The starting design is a nanobody that sits against a Vibrio flavodoxin, using its framework as well as its three CDR loops. All structures and binding effects here are computed, not measured, and may be mistaken.

Target: MHIESPLVASKNQWLHDQVECEFPTKESLEGLALYQRSLSERTLQPLSCSLEKSDDELEHFLVDFHRLTILFSILQSKRWASEAERALIVEFLTQIILAPEHALYVSFSAGEPVGAAMLTYGDDQLLVSDVIYRDKTKLEEIEKYVAELVATVQKESPAPTSILLEA

Starting nanobody: QVQLVESGGGMVQPGGSLRLSCAASGFTFRVLIMSWVRRAPGKGPEWVSYIDGETGDTDYADSVKGRFTISRDNAKNTLYLQMNSLKPEDTALYYCARLVEDEDDKFKLIWGQGTQVTVSS

This is the structural model for those sequences.
């Protein structure tokens, strides 16, 4: 069954708007195009793991100032294989103007950046997308990281009634 | 050997002031961010303020704007946080932290041990 959410469209439109300016760079537009092509390979499912904190080694940081977008962007670029593609993704994602509705997180282990994700907030839903965690590609491992992240950062917000993962 | 050592924490009444210091030694890496991060009881880390290592630009979390001032003394390799009009909500362990890029072009977040700030009547 194909699951849909308006939060996916909201997140994708928001990212598109980050490079729609009067004088976008060629590289940021090419990065956006690469990102958009990757969307067809992604799936949306409910988060199936427990929201228990399970790894005391991870520290999760909200990207709350622009300079940290470079770190988020470098982690995200690991989804692409070639150095040329990675550079375009970094150019694109560093155009992000931070907004509370699309919270960016970077996760550290012993001072080393190892993970990143985006949390998009709706009324009763939370979308977790753009997940990178070390070199893990299996859904089970990604779900464990996401569950740990959400359990850690949602303590101060009203709990969503559903959590969706775009992987 | 890279070290960050914080000092200046303590107990203070609401409305009081404290000045935190962070002495840095052993740094040979490119410094992207010099910052103060706090961890309140039961909460995750929160960036309080930063100085961009390349531009010198500063910024603050909304919760501390107008009350806290970040500054640095490059000759002493020391970072400061002047905290005025302190509130009980400011109670936390305060760390200085640097985001650096090492000689292998890898980013690293380097922490001090932290200094406790307690605001209570």
């Amino acid at each position: 069954m194909h699951i849909e959410s308006p939060l996916v469209a909201s997140k994708n439109q928001w990212l598109h708007d980050q490079v729609e300016c009067e004088f976008p760079t060629k590289e940021s537009l090419e990065g956006l195009a690469l990102y958009q092509r990757s969307l067809s390979e992604r799936t949306l499912q409910p988060l199936s793991c427990s929201l228990e904190k399970s790894d005391d080694e991870l520290e999760h940081f909200l990207v709350d100032f622009h300079r940290l977008t470079i770190l988020f962007s470098i982690l995200q670029s690991k989804r692409w294989a070639s150095e040329a593609e990675r550079a375009l993704i970094v150019e694109f994602l560093t155009q992000i103007i931070l907004a509370p509705e699309h919270a960016l997180y970077v996760s550290f282990s012993a001072g080393e950046p190892v993970g990143a994700a985006m949390l998009t907030y709706g009324d009763d839903q939370l979308l977790v997308s753009d997940v990178i965690y070390r070199d893990k590609t299996k859904l089970e491992e990604i779900e464990k990281y996401v569950a740990e992240l959400v359990a850690t950062v949602q303590k101060e917000s009203p709990a969503p009634t559903s959590i969706l993962l775009e992987a | 050997q890279v070290q960050l050592v914080e000092s200046g924490g303590g107990m203070v009444q609401p409305g009081g002031s404290l000045r935190l210091s962070c002495a840095a030694s052993g740094f040979t890496f490119r410094v992207l961010i010099m910052s103060w991060v706090r961890r309140a009881p039961g909460k995750g880390p929160e960036w309080v303020s930063y100085i961009d290592g390349e531009t010198g630009d500063t910024d603050y979390a909304d919760s501390v704007k107008g009350r806290f001032t970040i500054s640095r003394d490059n000759a002493k390799n020391t970072l400061y946080l002047q905290m005025n009009s302190l509130k009980p909500e400011d109670t936390a362990l305060y760390y200085c932290a640097r985001l650096v890029e090492d000689e292998d072009d890898k980013f690293k977040l380097i922490w001090g041990q932290g200094t406790q700030v307690t605001v209570s009547s």

Numbering runs sequentially along each chain, not by an antibody scheme. The binder's framework residues P45, W47 and W111 gather around target F61, while its I33, W47 and Y50 cover target F65. From CDR2, D52 and E54 form salt bridges with target R67. In CDR3, L99 and F107 lean on a target helix, and L109 touches target F61 and F108 while making a backbone hydrogen bond to target G111. Every swap is in the binder, and each candidate is compared with the parent sequence, the best design so far.

Does combining L32W, I33F and K108N sacrifice binding strength?

Prediction: Yes, a great deal. In CDR1, I33 originally rests on target F65 and R67, and L32 grazes R67; K108 in CDR3 grazes target G111. The candidate cannot be placed reliably. Two bulky rings may crowd CDR1, but no single swap can be blamed.

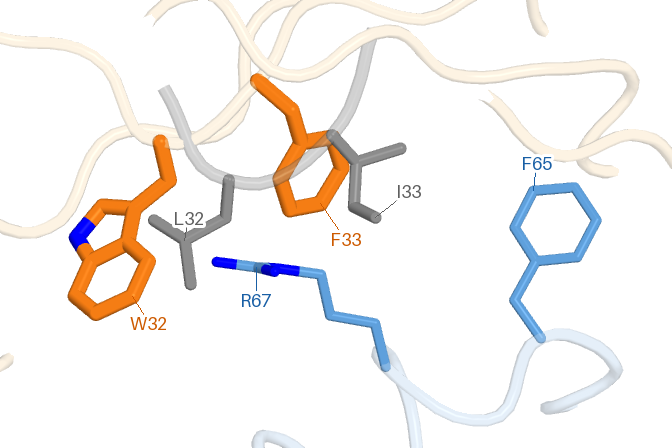
I33F and L32W near target F65 and R67, with old side chains gray, new ones orange and target residues blue. Here and below, any dashes link polar atoms that lie close in one sampled model; the text goes by what most predictions agree on, which may be fewer bonds.

What would you expect L99S, F107L and L109T to do to binding?

Prediction: Probably weaken it greatly. These CDR3 residues cover target L71, I74, F61 and F108 in the parent sequence, and no dependable complex emerges without them. Smaller or more polar replacements plausibly cover that greasy surface poorly.

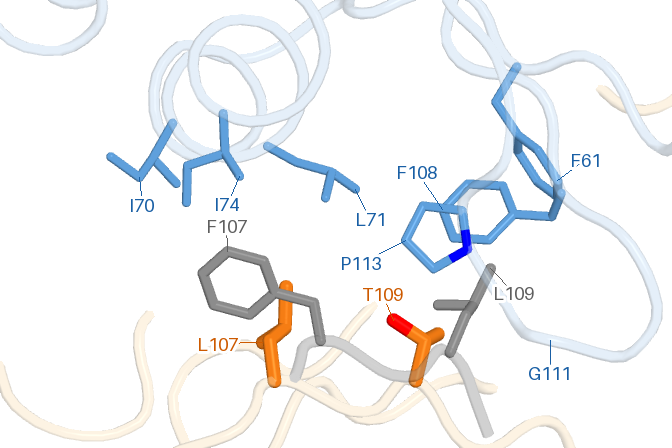
F107L and L109T overlaid on the earlier pose, with target F61, L71, I74 and F108.

So if I introduce L109V, does binding go down?

Prediction: Yes, it drops. Valine touches target P113, giving up F61, F108 and the hydrogen bond to G111, and binder F107 loses target L71. The shorter, beta-branched side chain seems to seat the loop differently.

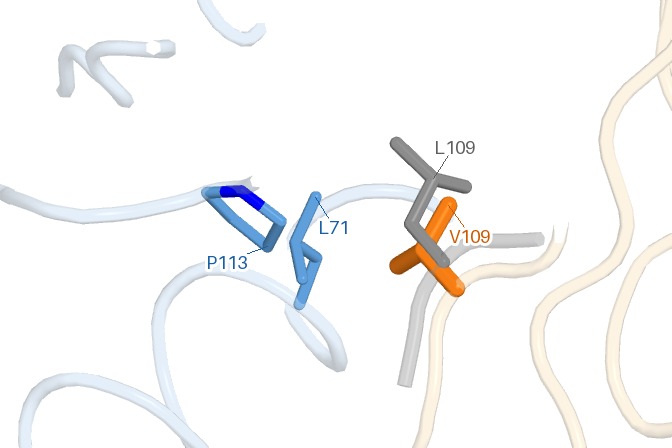
L109V near target L71 and P113, with the old binder overlaid on the new pose.

Are I33F, G53D and F107L expected to increase affinity?

Prediction: No, little change is expected. Binder residue 33 trades target F65 and R67 for L68, residue 107 keeps target I74 but trades L71 for P113, and residue 53 in CDR2 makes no lasting contact either way. The new hydrophobic contacts may offset those lost. The parent sequence stays.

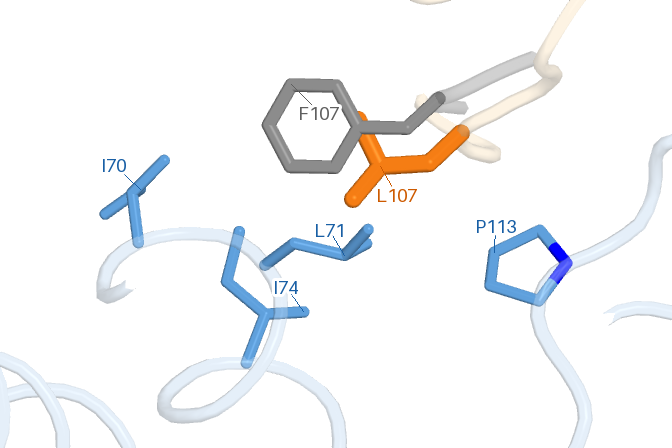
F107L beside target I70, L71, I74 and P113.

Can you tell me how binding shifts, if at all, with F107W?

Prediction: It shifts upward. Tryptophan keeps phenylalanine's contacts with target L71 and I74 and adds R67 and I70. Its larger ring system apparently suits this stretch of helix, spanning about two turns. This candidate becomes the parent sequence.

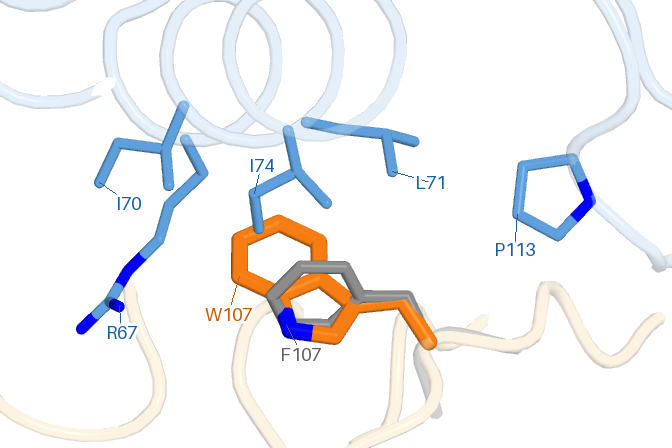
F107W beside target R67, I70, L71, I74 and P113.

Do E54D, T58I and K106D cost binding strength?

Prediction: No, strength improves. The shorter acid at 54 keeps the salt bridge to target R67, while 58 in CDR2 and 106 in CDR3 have no stable contact before or after. Binder L109 now also nestles against target G111. These contacts do not reveal which swap helps, and all three carry forward.

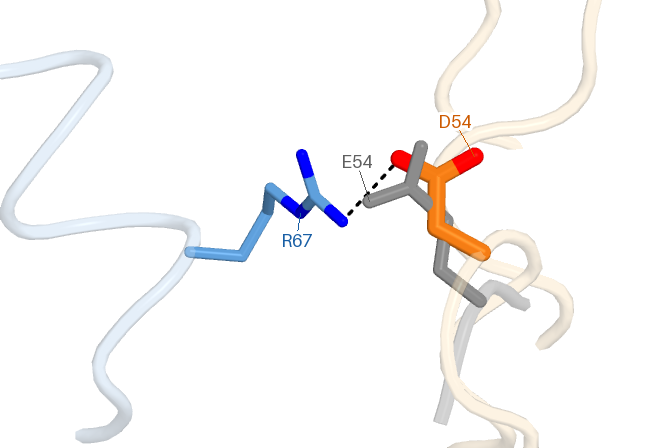
E54D beside target R67.

What, if anything, should L32Y and Y50D do to binding?

Prediction: Probably weaken it sharply. L32 lies against target R67 in this parent sequence, and tyrosine loses that contact. D50 stays on target F65 and bridges to R67, and binder A61 gains F65, but binder D54 loses its bridge and I33 leaves F65. The new salt bridge may merely displace an existing one.

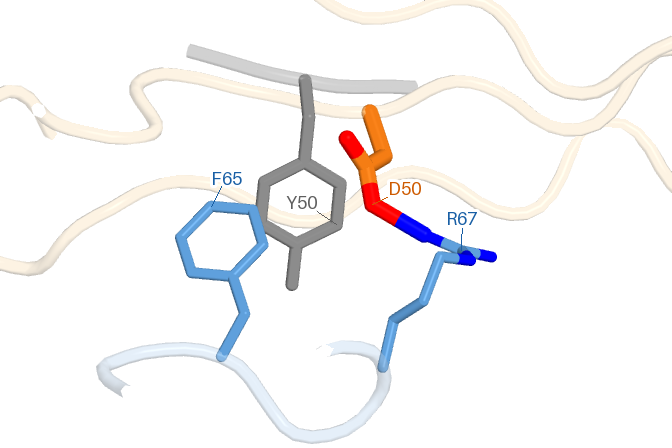
Y50D beside target F65 and R67.

If I introduce Y50H and L109V, does binding fall?

Prediction: Yes, steeply. Y50 covers target F65 and L109 meets target F61, F108 and G111, but their replacements yield no trustworthy arrangement. Valine is already unfavorable alone, and the smaller, more polar histidine may add to the damage.

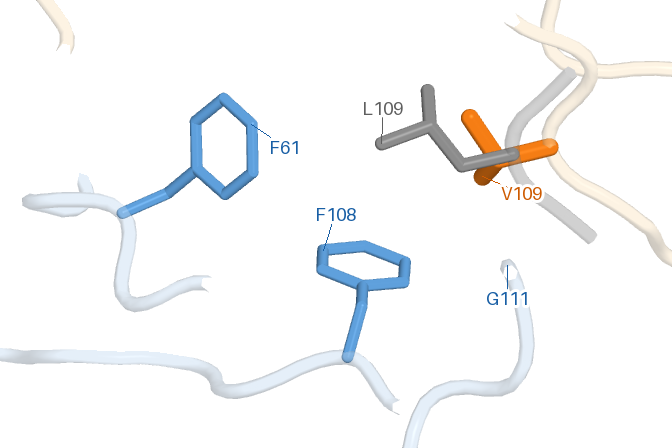
L109V overlaid on the earlier pose, with target F61, F108 and G111.

Should we expect higher affinity from D52Y, W107L and L109S?

Prediction: No, a large decrease is expected. The swaps remove an acid paired with target R67, the broad ring on the helix and the leucine against target F61 and F108. No clear binding mode remains, perhaps because several anchors go at once.

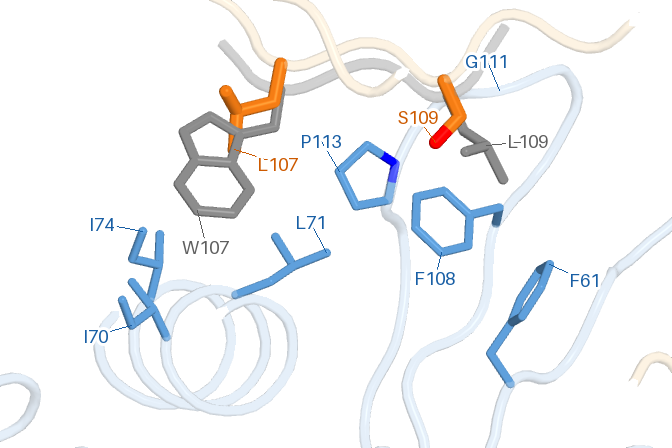
W107L and L109S overlaid on the earlier pose, with target F61, I70, L71, I74 and F108.

Which way, if any, does binding shift with L32R and W107Q?

Prediction: It shifts far downward. Both original residues touch target R67, and the candidate's placement is uncertain. Arginine may repel R67, while polar glutamine is unlikely to replace tryptophan against target I70, L71 and I74.

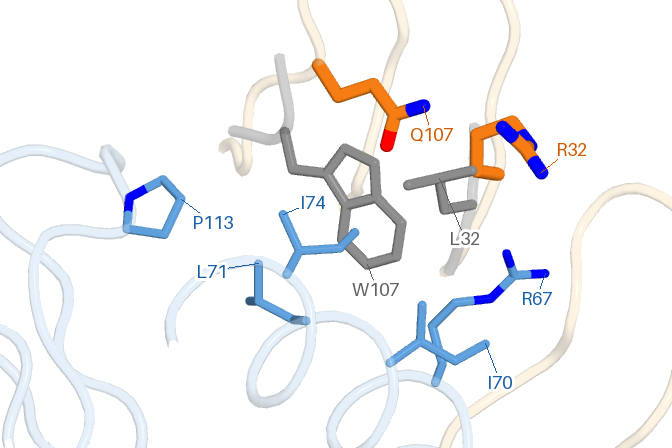
W107Q and L32R overlaid on the earlier pose, with target R67, I70, L71 and I74.

Is strength sacrificed with M34L and G53L?

Prediction: No, it improves. Neither position, in CDR1 and CDR2 respectively, steadily touches the target before or after, so the effect looks indirect. Binder L99 gains target R67, and binder R30 no longer sits near that like charge, which may ease repulsion. Binder L32 and L109 lose their packing against target R67 and G111, respectively. Both swaps join the parent sequence.

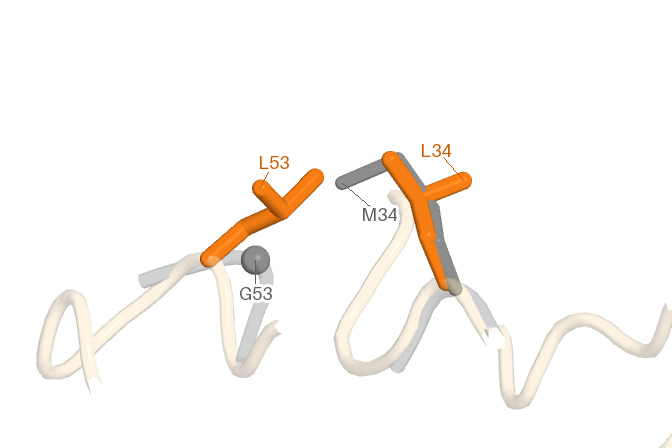
M34L and G53L, with no target residue close enough to draw.

What do you expect from L99E and L109W?

Prediction: Probably much weaker binding. L99 rests on target R67 and L109 on target F61 and F108, whereas the candidate finds no convincing fit. Glutamate could in principle pair with R67, but burying a charge is costly, and tryptophan may be too large at 109.

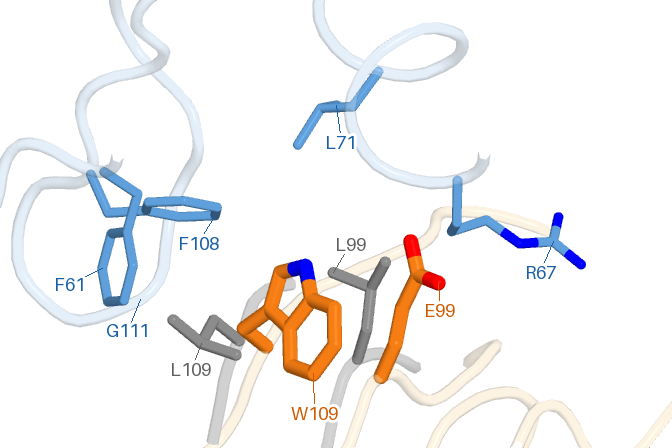
L109W and L99E overlaid on the earlier pose, with target F61, R67, L71 and F108.

So with L32K, Y50F and L99V, does binding go down?

Prediction: Yes, a long way. F50 keeps target F65, but V99 loses target R67, and K32 lacks even leucine's light touch there. Binder W107 also loses R67, and I33 loses F65. Packing around the arginine seems to loosen, possibly through the shorter valine or the added positive charge.

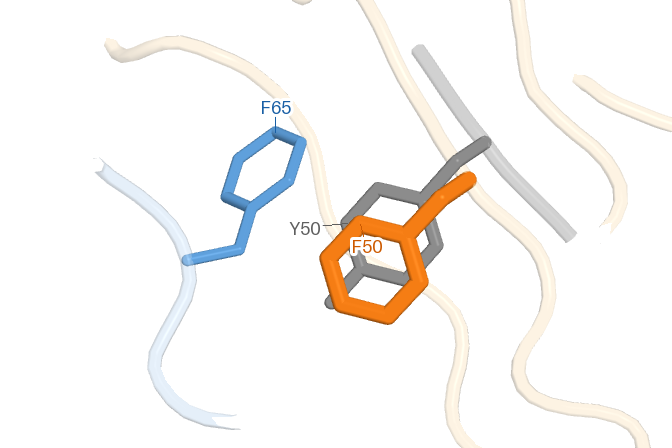
Y50F beside target F65.

Are V31I and E103P expected to raise affinity?

Prediction: No, it should stay about the same. Residues 31 in CDR1 and 103 in CDR3 make no persistent target contact in either form, which may explain the tolerance. Binder L109 regains packing against target G111, but the swaps are not kept.

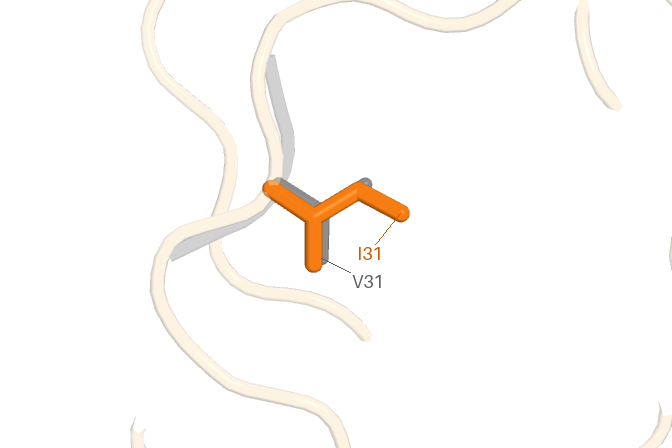
V31I, with no target residue near enough to show.

How does binding shift, if at all, with L32P and L109K?

Prediction: It shifts sharply downward. L32 only brushes target R67, while L109 lies against target F61 and F108. The candidate has no reliable placement; lysine would bring charge to those rings, and proline may distort CDR1.

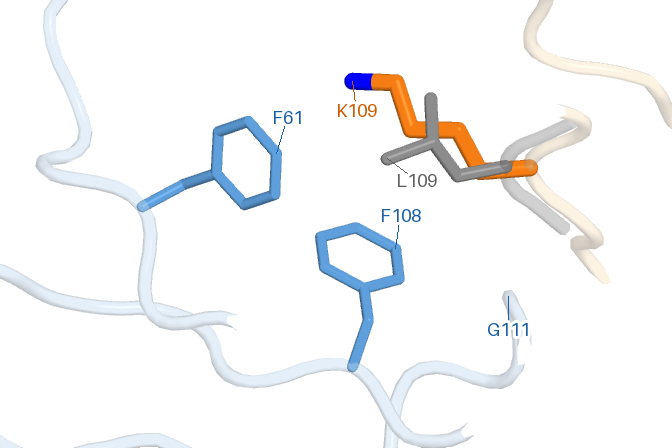
L109K overlaid on the earlier pose, with target F61, F108 and G111.

Does Y50D alone sacrifice binding strength?

Prediction: Yes, strength is lost. Aspartate still touches target F65, this time without a salt bridge to R67. A small charged group is presumably a poorer partner for that ring than tyrosine.

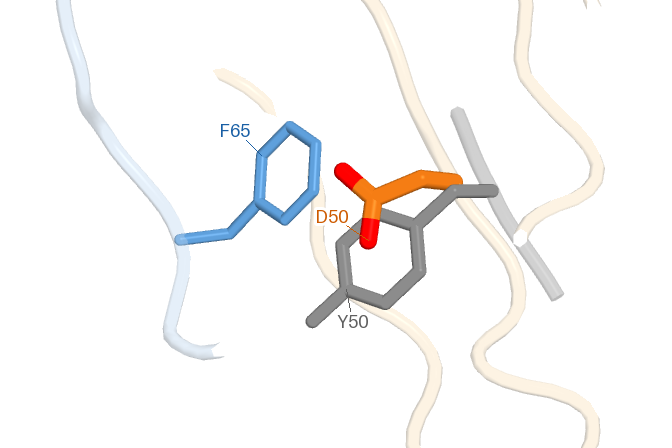
Y50D beside target F65.

The best design overall carries M34L, G53L, E54D, T58I, K106D and F107W. It is predicted to bind far better than the start, with a confidently modelled interface.

Final sequence: QVQLVESGGGMVQPGGSLRLSCAASGFTFRVLILSWVRRAPGKGPEWVSYIDLDTGDIDYADSVKGRFTISRDNAKNTLYLQMNSLKPEDTALYYCARLVEDEDDDWKLIWGQGTQVTVSS

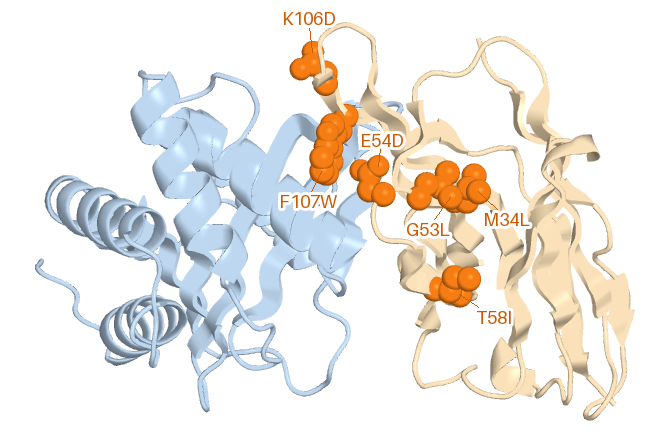
The whole final complex, with the target pale blue, the binder pale orange and side chains that differ from the start as orange spheres.

For this target, the predictions favor hydrophobic cover over F61, F65 and the helix from R67 to I74, with acids beside R67. On the binder, that means tryptophan at 107, the one swap that helps in isolation, and leucine at 109, where every candidate with a replacement fares worse. They also favor keeping Y50 against target F65, and L99 and the aspartates at 52 and 54 against target R67, though most of that evidence comes from combined swaps. Framework V37, P45, W47 and W111 surround target F61, and binder R39 pairs with target E59, but these positions are untested.

The predictions discourage polar or charged replacements at the binder's hydrophobic anchors. Added positive charge near target R67 and changes to binder L32 also look risky, although neither is tried alone.